Nanobody variants against a bacterial transglycosylase SLT domain

The binder covered a mostly helical surface of a bacterial transglycosylase SLT domain-containing protein, where aromatic side chains lay among charged and polar ones. All structures and binding outcomes here were computed predictions, not measurements.

Target sequence: MKKVFFAAFFLSASMLPGVSSAFCFDQAGLYYNIPADLLRSIARVESNHNPAAVNRNKNGTMDYGLMQVNSRWARELGERWAYIHDPCYNVTVGAWILSRCFSRYGYAWEAVGCYNTGRADGARTRSYVKKVIDAMNSKDGSGRDGRP

Starting nanobody (VHH): QVQLQESGGGLVQAGGSLRLSCAASGGQSIFLVMGWFRQAPGKEREFVAASLAYSGKTYYADSVRGRFTISRDNAKNTVYLEMNSLKPEDTAVYYCAADRPPDPDDPDEQGYDFWGQGTQVTVSS

Folding the sequences together gives this model.
């Protein structure tokens, strides 16, 4: 009989350096009281975890990084906008934006949709929420009980 | 109330070195970015260097790259600027700045810069 040693080591696998520290999902989630897996799932939907992602919107604004932070926030971030391509900074700003949605609409899935659409209602918001839920379910097999 | 306190400024000959320190006190927040700006007489304040808390990545203005080194101690909420090969053009008031994530208890408040009162660096020719 072997192997309590290997089982204990496998239980520690979630502590591998590349999982949380590189992009700061755990740290941003802790600061804003947002589940880190929710932030990871949003980043999956937004950029497929590509920290170099850049996309142009029809209105001329740009979306940057892991969380696809929109350039409309450049005015509020000021000189700090220069850091938006940093993976950790990008995730932290994205978490802050999501926390504003939770403040406006409550801790609910429609507030998660607000991250993408700016609104808590509508077909685009519901479509976005479904993508985030699907990403959370495919990642670790767990779903949320009607709550993020 | 958060306070930023700079120290380590002074008069130095060209080619010399100084080390600036900036300690944050009066809060329990971790600052996402801490860094340095400077303002020479008659000029606009300009960026010098920044250090990100979590990734440890550093950023430098082109005018100081290779001569200045920023470092930080997150446990003390303190940032340091090692200034080497100083030039008369580096003469300025140096300001510490900190950027923390917005307060989660007031999510409409944006995480904004906190600024120290500045420390004079004078580089004689």
């Amino acid at each position: 009989m072997k192997k309590v040693f290997f089982a204990a080591f496998f239980l520690s696998a979630s502590m591998l350096p590349g999982v949380s520290s590189a992009f700061c999902f755990d740290q941003a989630g802790l600061y804003y009281n947002i589940p880190a897996d929710l932030l990871r799932s949003i980043a999956r939907v937004e950029s497929n975890h590509n920290p170099a992602a850049v996309n142009r919107n029809k209105n001329g604004t740009m979306d940057y990084g892991l969380m696809q932070v929109n350039s409309r926030w450049a005015r509020e971030l000021g000189e700090r906008w220069a850091y938006i391509h940093d993976p950790c900074y990008n995730v932290t700003v994205g978490a802050w934006i999501l926390s504003r949605c939770f403040s406006r609409y409550g801790y609910a899935w429609e507030a998660v949709g607000c991250y993408n659409t700016g609104r808590a209602d509508g077909a685009r918001t519901r479509s976005y929420v479904k993508k985030v839920i699907d990403a959370m379910n495919s990642k670790d097999g767990s779903g949320r009980d009607g709550r993020p | 109330q958060v306070q930023l306190q700079e120290s380590g400024g002074g008069l130095v000959q060209a080619g010399g070195s100084l080390r600036l320190s900036c300690a944050a006190s009066g809060g329990q927040s971790i600052f996402l970015v801490m860094g340095w700006f400077r303002q020479a007489p008659g000029k606009e304040r300009e960026f010098v260097a920044a250090s990100l808390a979590y990734s440890g990545k550093t950023y430098y203005a082109d005018s100081v790259r290779g001569r200045f080194t920023i470092s930080r101690d997150n446990a003390k909420n303190t940032v340091y600027l090692e200034m080497n090969s100083l030039k008369p053009e580096d003469t300025a008031v140096y300001y510490c700045a900190a950027d923390r994530p917005p307060d989660p208890d007031d999510p409409d408040e944006q995480g904004y810069d906190f600024w120290g009162q500045g420390t004079q660096v004078t580089v004689s020719s």

Numbering ran sequentially along each chain, not by an antibody scheme. Mutations were always in the binder, and each variant was built on and compared with the reference, the best design up to that point.

Pro101Phe changed CDR3 of the starting design, which had no reliable pose and so no assignable contacts. The variant showed poorer predicted binding. Its placement was also uncertain, leaving the result unexplained.

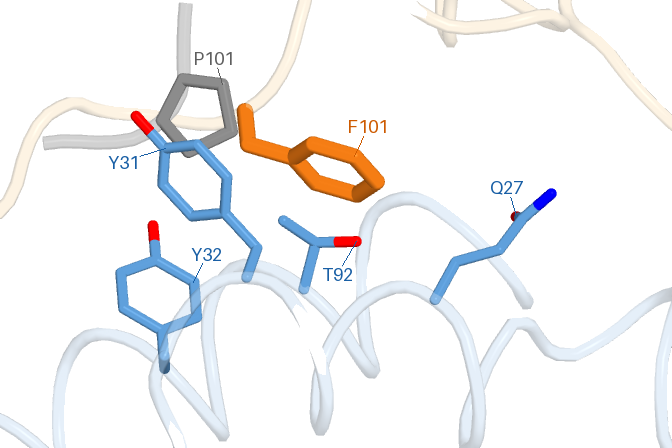
Pro101Phe with target Gln27, Tyr31, Tyr32 and Thr92, showing the old side chain in gray, the new one in orange and target residues in blue. Only one of the repeated predictions is pictured each time, with dashes for its possible hydrogen bonds; the description keeps to bonds found in a majority of the models.

Asp99Arg reversed a CDR3 charge whose partners were likewise unknown. It weakened predicted binding. Again no dependable pose emerged to suggest why.

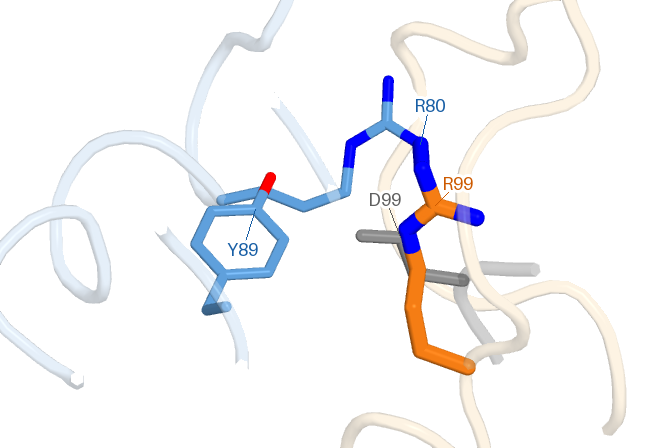
Asp99Arg with target Arg80 and Tyr89.

Tyr54Gly removed a CDR2 ring with no established contacts. The binder ended up binding better in the model and became the reference. It now had a defined pose, with Gly54 grazing target Ala22, Asp86 and Cys88. The tyrosine may have obstructed this close approach.

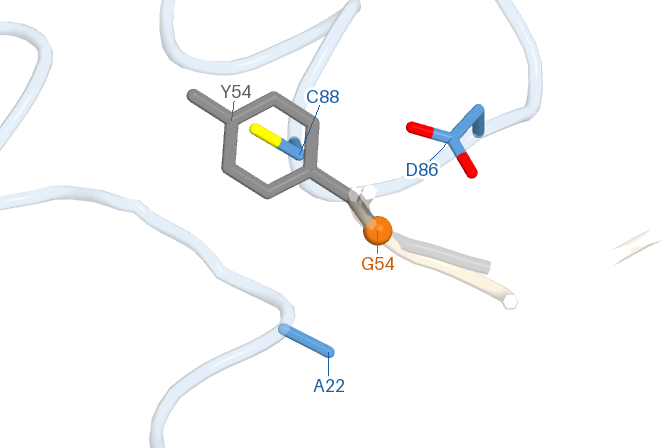
Tyr54Gly with target Ala22, Asp86 and Cys88, the old binder superposed on the new pose.

Pro101Gln/Asp108Gly replaced two CDR3 residues: a proline packed against target Tyr31, Tyr32 and Thr92, and an aspartate that brushed target Glu76. The variant was predicted to bind far less strongly than the reference. The pose became unreliable. Both mutations could have loosened the loop, and their effects were not separable.

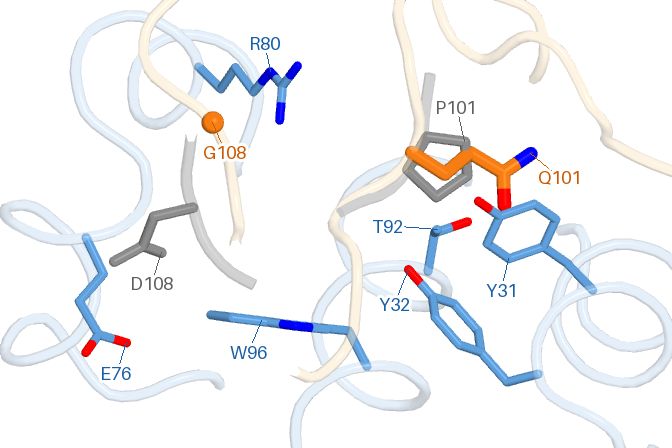
Pro101Gln/Asp108Gly with target Tyr31, Tyr32, Glu76, Arg80, Thr92 and Trp96.

Pro101Phe was tried on the Gly54 reference, where the proline lay against target Tyr31, Tyr32 and Thr92. This binder was predicted to engage the target far less tightly. It had no dependable pose, perhaps because the larger ring did not fit.

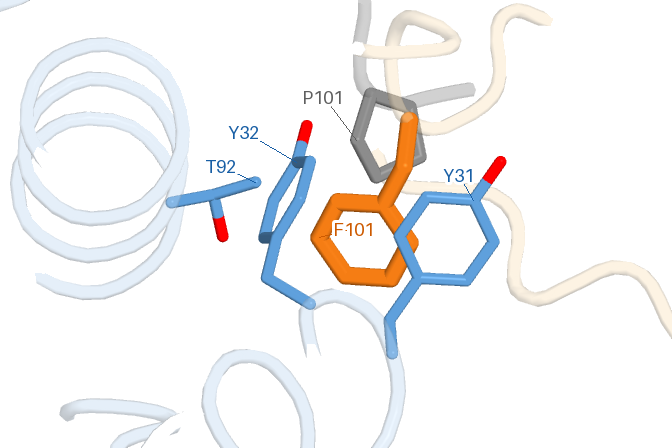
Pro101Phe with target Tyr31, Tyr32 and Thr92.

Asp99Leu replaced an aspartate that packed against target Arg80 and formed a salt bridge with it. Following this mutation, the binder was predicted to bind more strongly, and it was carried forward. Leu99 lay against target Arg80 and Tyr83, and binder Tyr112 gained a hydrogen bond to that tyrosine. Nonpolar contact apparently outweighed the charge pair.

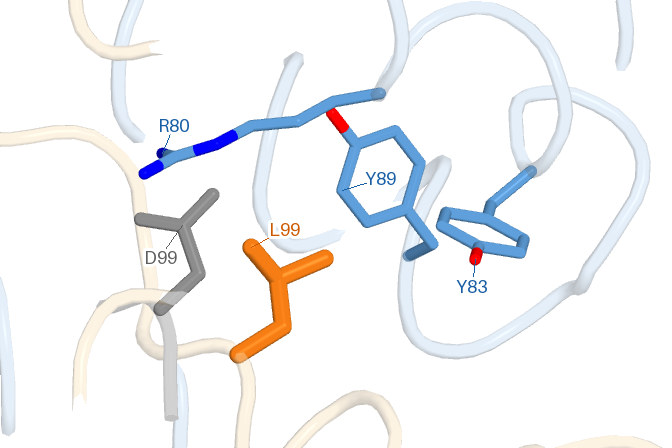
Asp99Leu with target Arg80, Tyr83 and Tyr89.

Pro101Ile put a branched side chain in place of the ring resting on target Tyr31, Tyr32 and Thr92. The variant showed much poorer predicted binding. No reliable pose remained, suggesting that hydrophobicity could not substitute for proline's shape and backbone restraint.

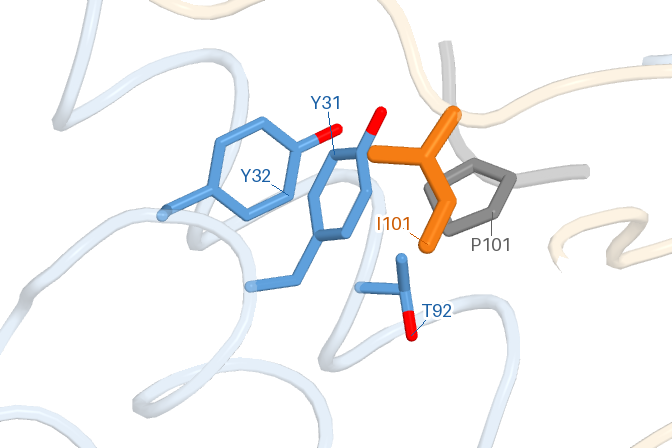
Pro101Ile with target Tyr31, Tyr32 and Thr92.

Ile30Phe/Asp108Pro changed a CDR1 residue touching target Gln27 and a CDR3 residue that by then had no steady contact. The pair strengthened predicted binding and was kept. Phe30 spread over target Cys24, Gln27, Tyr31 and Cys88, while Pro108 met target Glu76, Leu77 and Trp96. Binder Pro101 and Glu109 gained backbone hydrogen bonds to target Tyr31 and Arg80, respectively, though binder Leu32, Gly54 and Pro107 lost contacts. Broader packing probably helped, but neither mutation was tested alone.

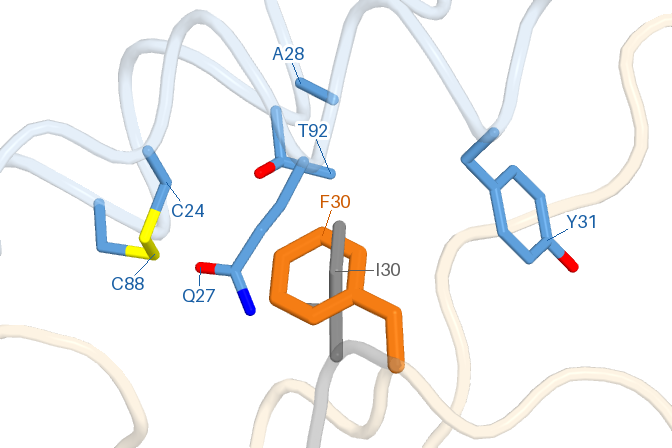
Ile30Phe with target Cys24, Gln27, Tyr31 and Cys88.

Pro101Phe was revisited now that the proline added a backbone hydrogen bond with target Tyr31 to its packing on Tyr31, Tyr32 and Thr92. The binder ended up binding far worse in the model. Its pose was again uncertain, so the added contacts elsewhere seemingly could not compensate.

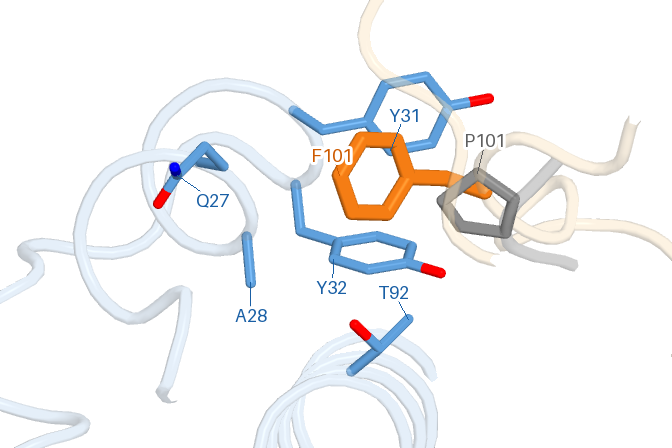
Pro101Phe with target Tyr31, Tyr32 and Thr92.

Leu52Ile/Pro102Ile altered a CDR2 leucine lying against target Tyr83 and Asp86, and a CDR3 proline that packed on target Trp96 and hydrogen-bonded through its backbone to target Tyr32. The variant was predicted to bind about as strongly as the reference, which stayed. Both isoleucines kept those contacts, plausibly as comparable nonpolar replacements. Binder Leu32 regained target Cys88, but hydrogen bonds to target Asp86, Trp96 and Arg100 were lost.

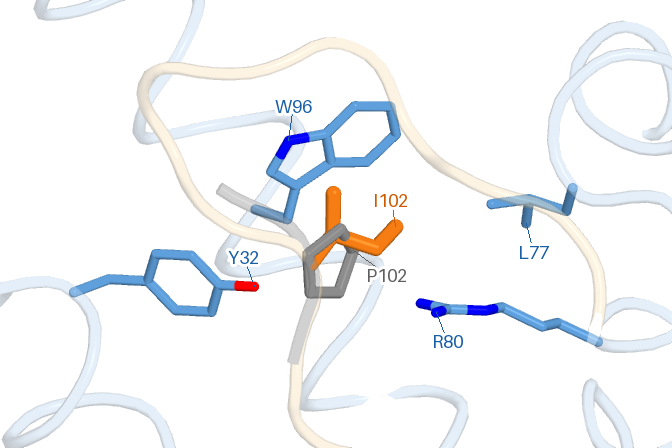
Pro102Ile with target Tyr32, Leu77, Arg80 and Trp96.

Leu52His changed that same leucine beside target Tyr83 and Asp86. The binder was predicted to engage the target less tightly. His52 retained only Tyr83, so a flat, polar ring probably filled the space less well.

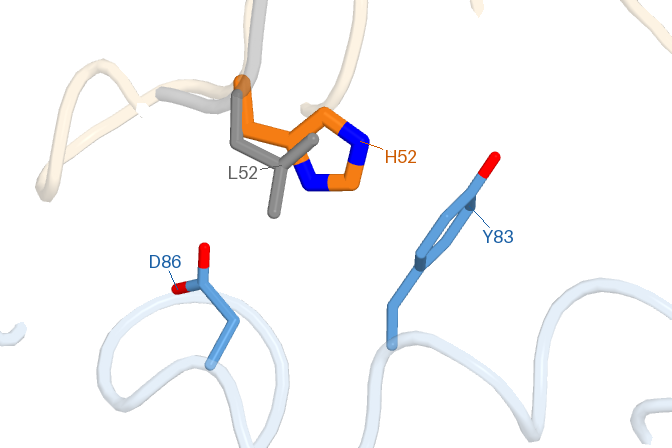
Leu52His with target Tyr83 and Asp86.

Arg100Met removed a binder CDR3 charge that only skimmed target Tyr31 and Arg80. Following the mutation, predicted binding was about as strong as before, and the reference stayed. Met100 packed against target Tyr31 without evident benefit, suggesting that the charge mattered little.

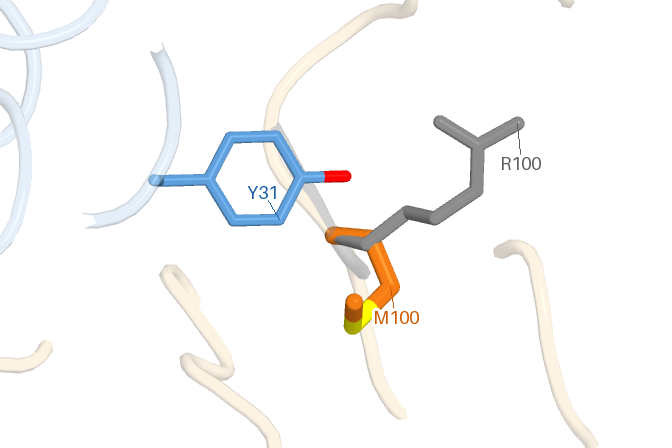
Arg100Met with target Tyr31.

Arg100Tyr put a ring at the same binder position, in marginal contact with target Tyr31 and Arg80. The variant showed much poorer predicted binding. Tyr100 touched both just as lightly, while binder Pro104 lost its backbone hydrogen bond to the target's own Arg100. A rigid ring may have disturbed the loop, though the contacts hardly explained so large a drop.

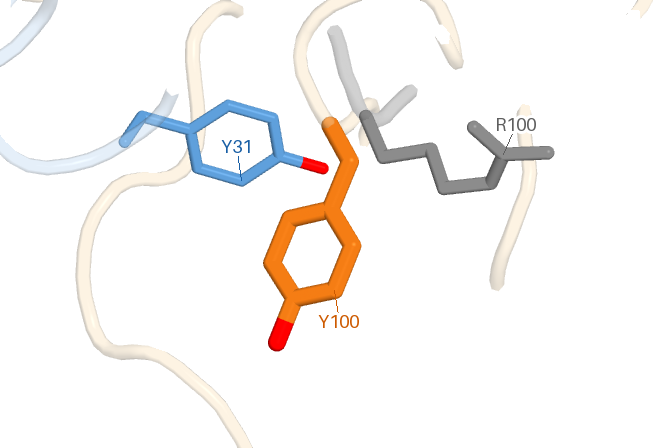
Arg100Tyr with target Tyr31.

Pro102Tyr/Asp106Glu replaced the proline contacting target Tyr32 and Trp96, and a CDR3 aspartate at the fringe of target Arg100. The pair strengthened predicted binding and became the reference. Tyr102 kept the backbone bond, packed against target Leu77, Tyr89 and Trp96, and hydrogen-bonded to Tyr89, while Glu106 stayed peripheral. Binder Pro104 gained packing on target Arg100, binder Gln110 moved its hydrogen bond from the backbone of target Glu79 to that of Glu76, and binder Asp113 lost a salt bridge to target Arg80. The tyrosine's reach was a plausible cause, though this pair could not establish it.

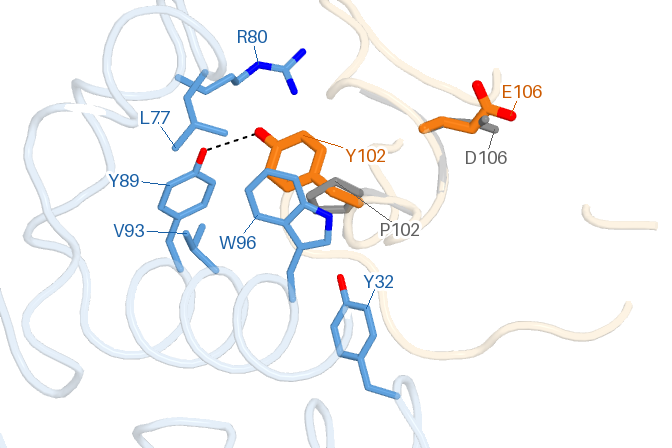
Pro102Tyr/Asp106Glu with target Leu77, Tyr89 and Trp96.

Leu32Phe/Leu52Val enlarged a CDR1 residue resting on target Tyr89 and Thr92 and shortened the CDR2 residue on target Tyr83 and Asp86. The binder ended up binding far worse in the model. No reliable pose was found. Crowding at the first site or lost packing at the second could have been responsible.

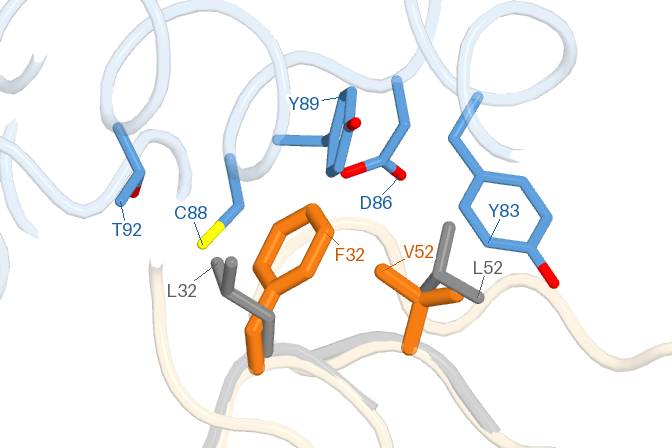
Leu32Phe/Leu52Val with target Tyr83, Asp86, Tyr89 and Thr92, the variant superposed on the earlier pose.

Leu32Ile moved the branch point of the side chain against target Tyr89 and Thr92. The variant was predicted to bind more strongly than the reference and replaced it. Ile32 had the same partners, so the contacts did not explain the gain, though a subtly better fit was possible.

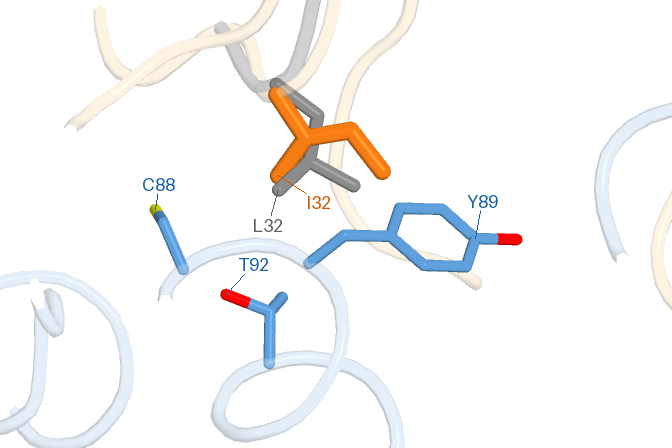
Leu32Ile with target Cys88, Tyr89 and Thr92.

Tyr102Ile removed the ring that touched target Leu77, Tyr89 and Trp96 and hydrogen-bonded to Tyr89. This binder was predicted to engage the target less tightly. Ile102 kept Leu77, Trp96 and the backbone bond to target Tyr32 but lost Tyr89, while contacts elsewhere shifted both ways. It was probably too short to span the site.

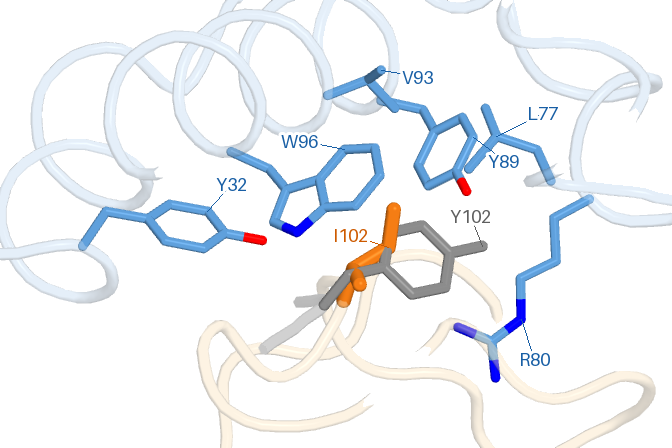
Tyr102Ile with target Leu77, Tyr89 and Trp96.

Tyr102Pro restored the original residue in place of that same ring on target Leu77, Tyr89 and Trp96, leaving binder Glu106 intact. Following the reversion, predicted binding was far weaker. Pro102 held only target Trp96 and the Tyr32 backbone bond, and binder Pro104, Asp105 and Gln110 lost contacts, despite some gains elsewhere. This supported the tyrosine as the main source of the earlier paired gain.

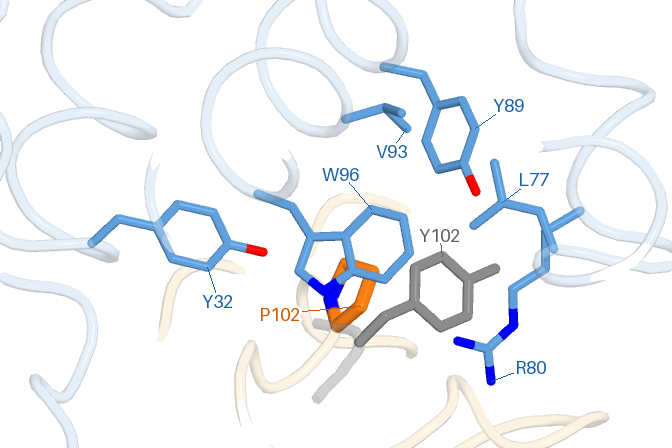
Tyr102Pro with target Tyr32, Leu77, Tyr89 and Trp96.

The best design carried Ile30Phe/Leu32Ile/Tyr54Gly/Asp99Leu/Pro102Tyr/Asp106Glu/Asp108Pro. It had a well-defined modeled interface and was predicted to bind far better than the starting nanobody.

Final sequence: QVQLQESGGGLVQAGGSLRLSCAASGGQSFFIVMGWFRQAPGKEREFVAASLAGSGKTYYADSVRGRFTISRDNAKNTVYLEMNSLKPEDTAVYYCAALRPYDPDEPPEQGYDFWGQGTQVTVSS

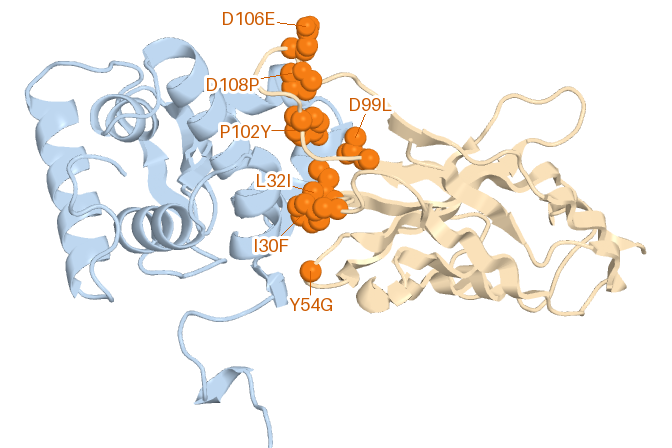
The final complex, with the target in pale blue, the binder in pale orange and side chains that differ from the start as orange spheres.

The predictions favored a binder that covered this target's aromatic surface with closely fitted, largely nonpolar side chains. CDR3 carried most of the interface, with proline at 101 against target Tyr31, Tyr32 and Thr92, and tyrosine at 102 spanning target Leu77, Tyr89 and Trp96. Leucine at 99 was preferred to either charge tried beside target Arg80. Around these, the models favored isoleucine at binder position 32, leucine at 52 (isoleucine was tolerated in a pair), glycine at 54 and, as a pair, phenylalanine at 30 and proline at 108. The predictions argued against replacing binder Pro101, shortening Tyr102, placing histidine at 52 or tyrosine at 100, and combining phenylalanine at 32 with valine at 52.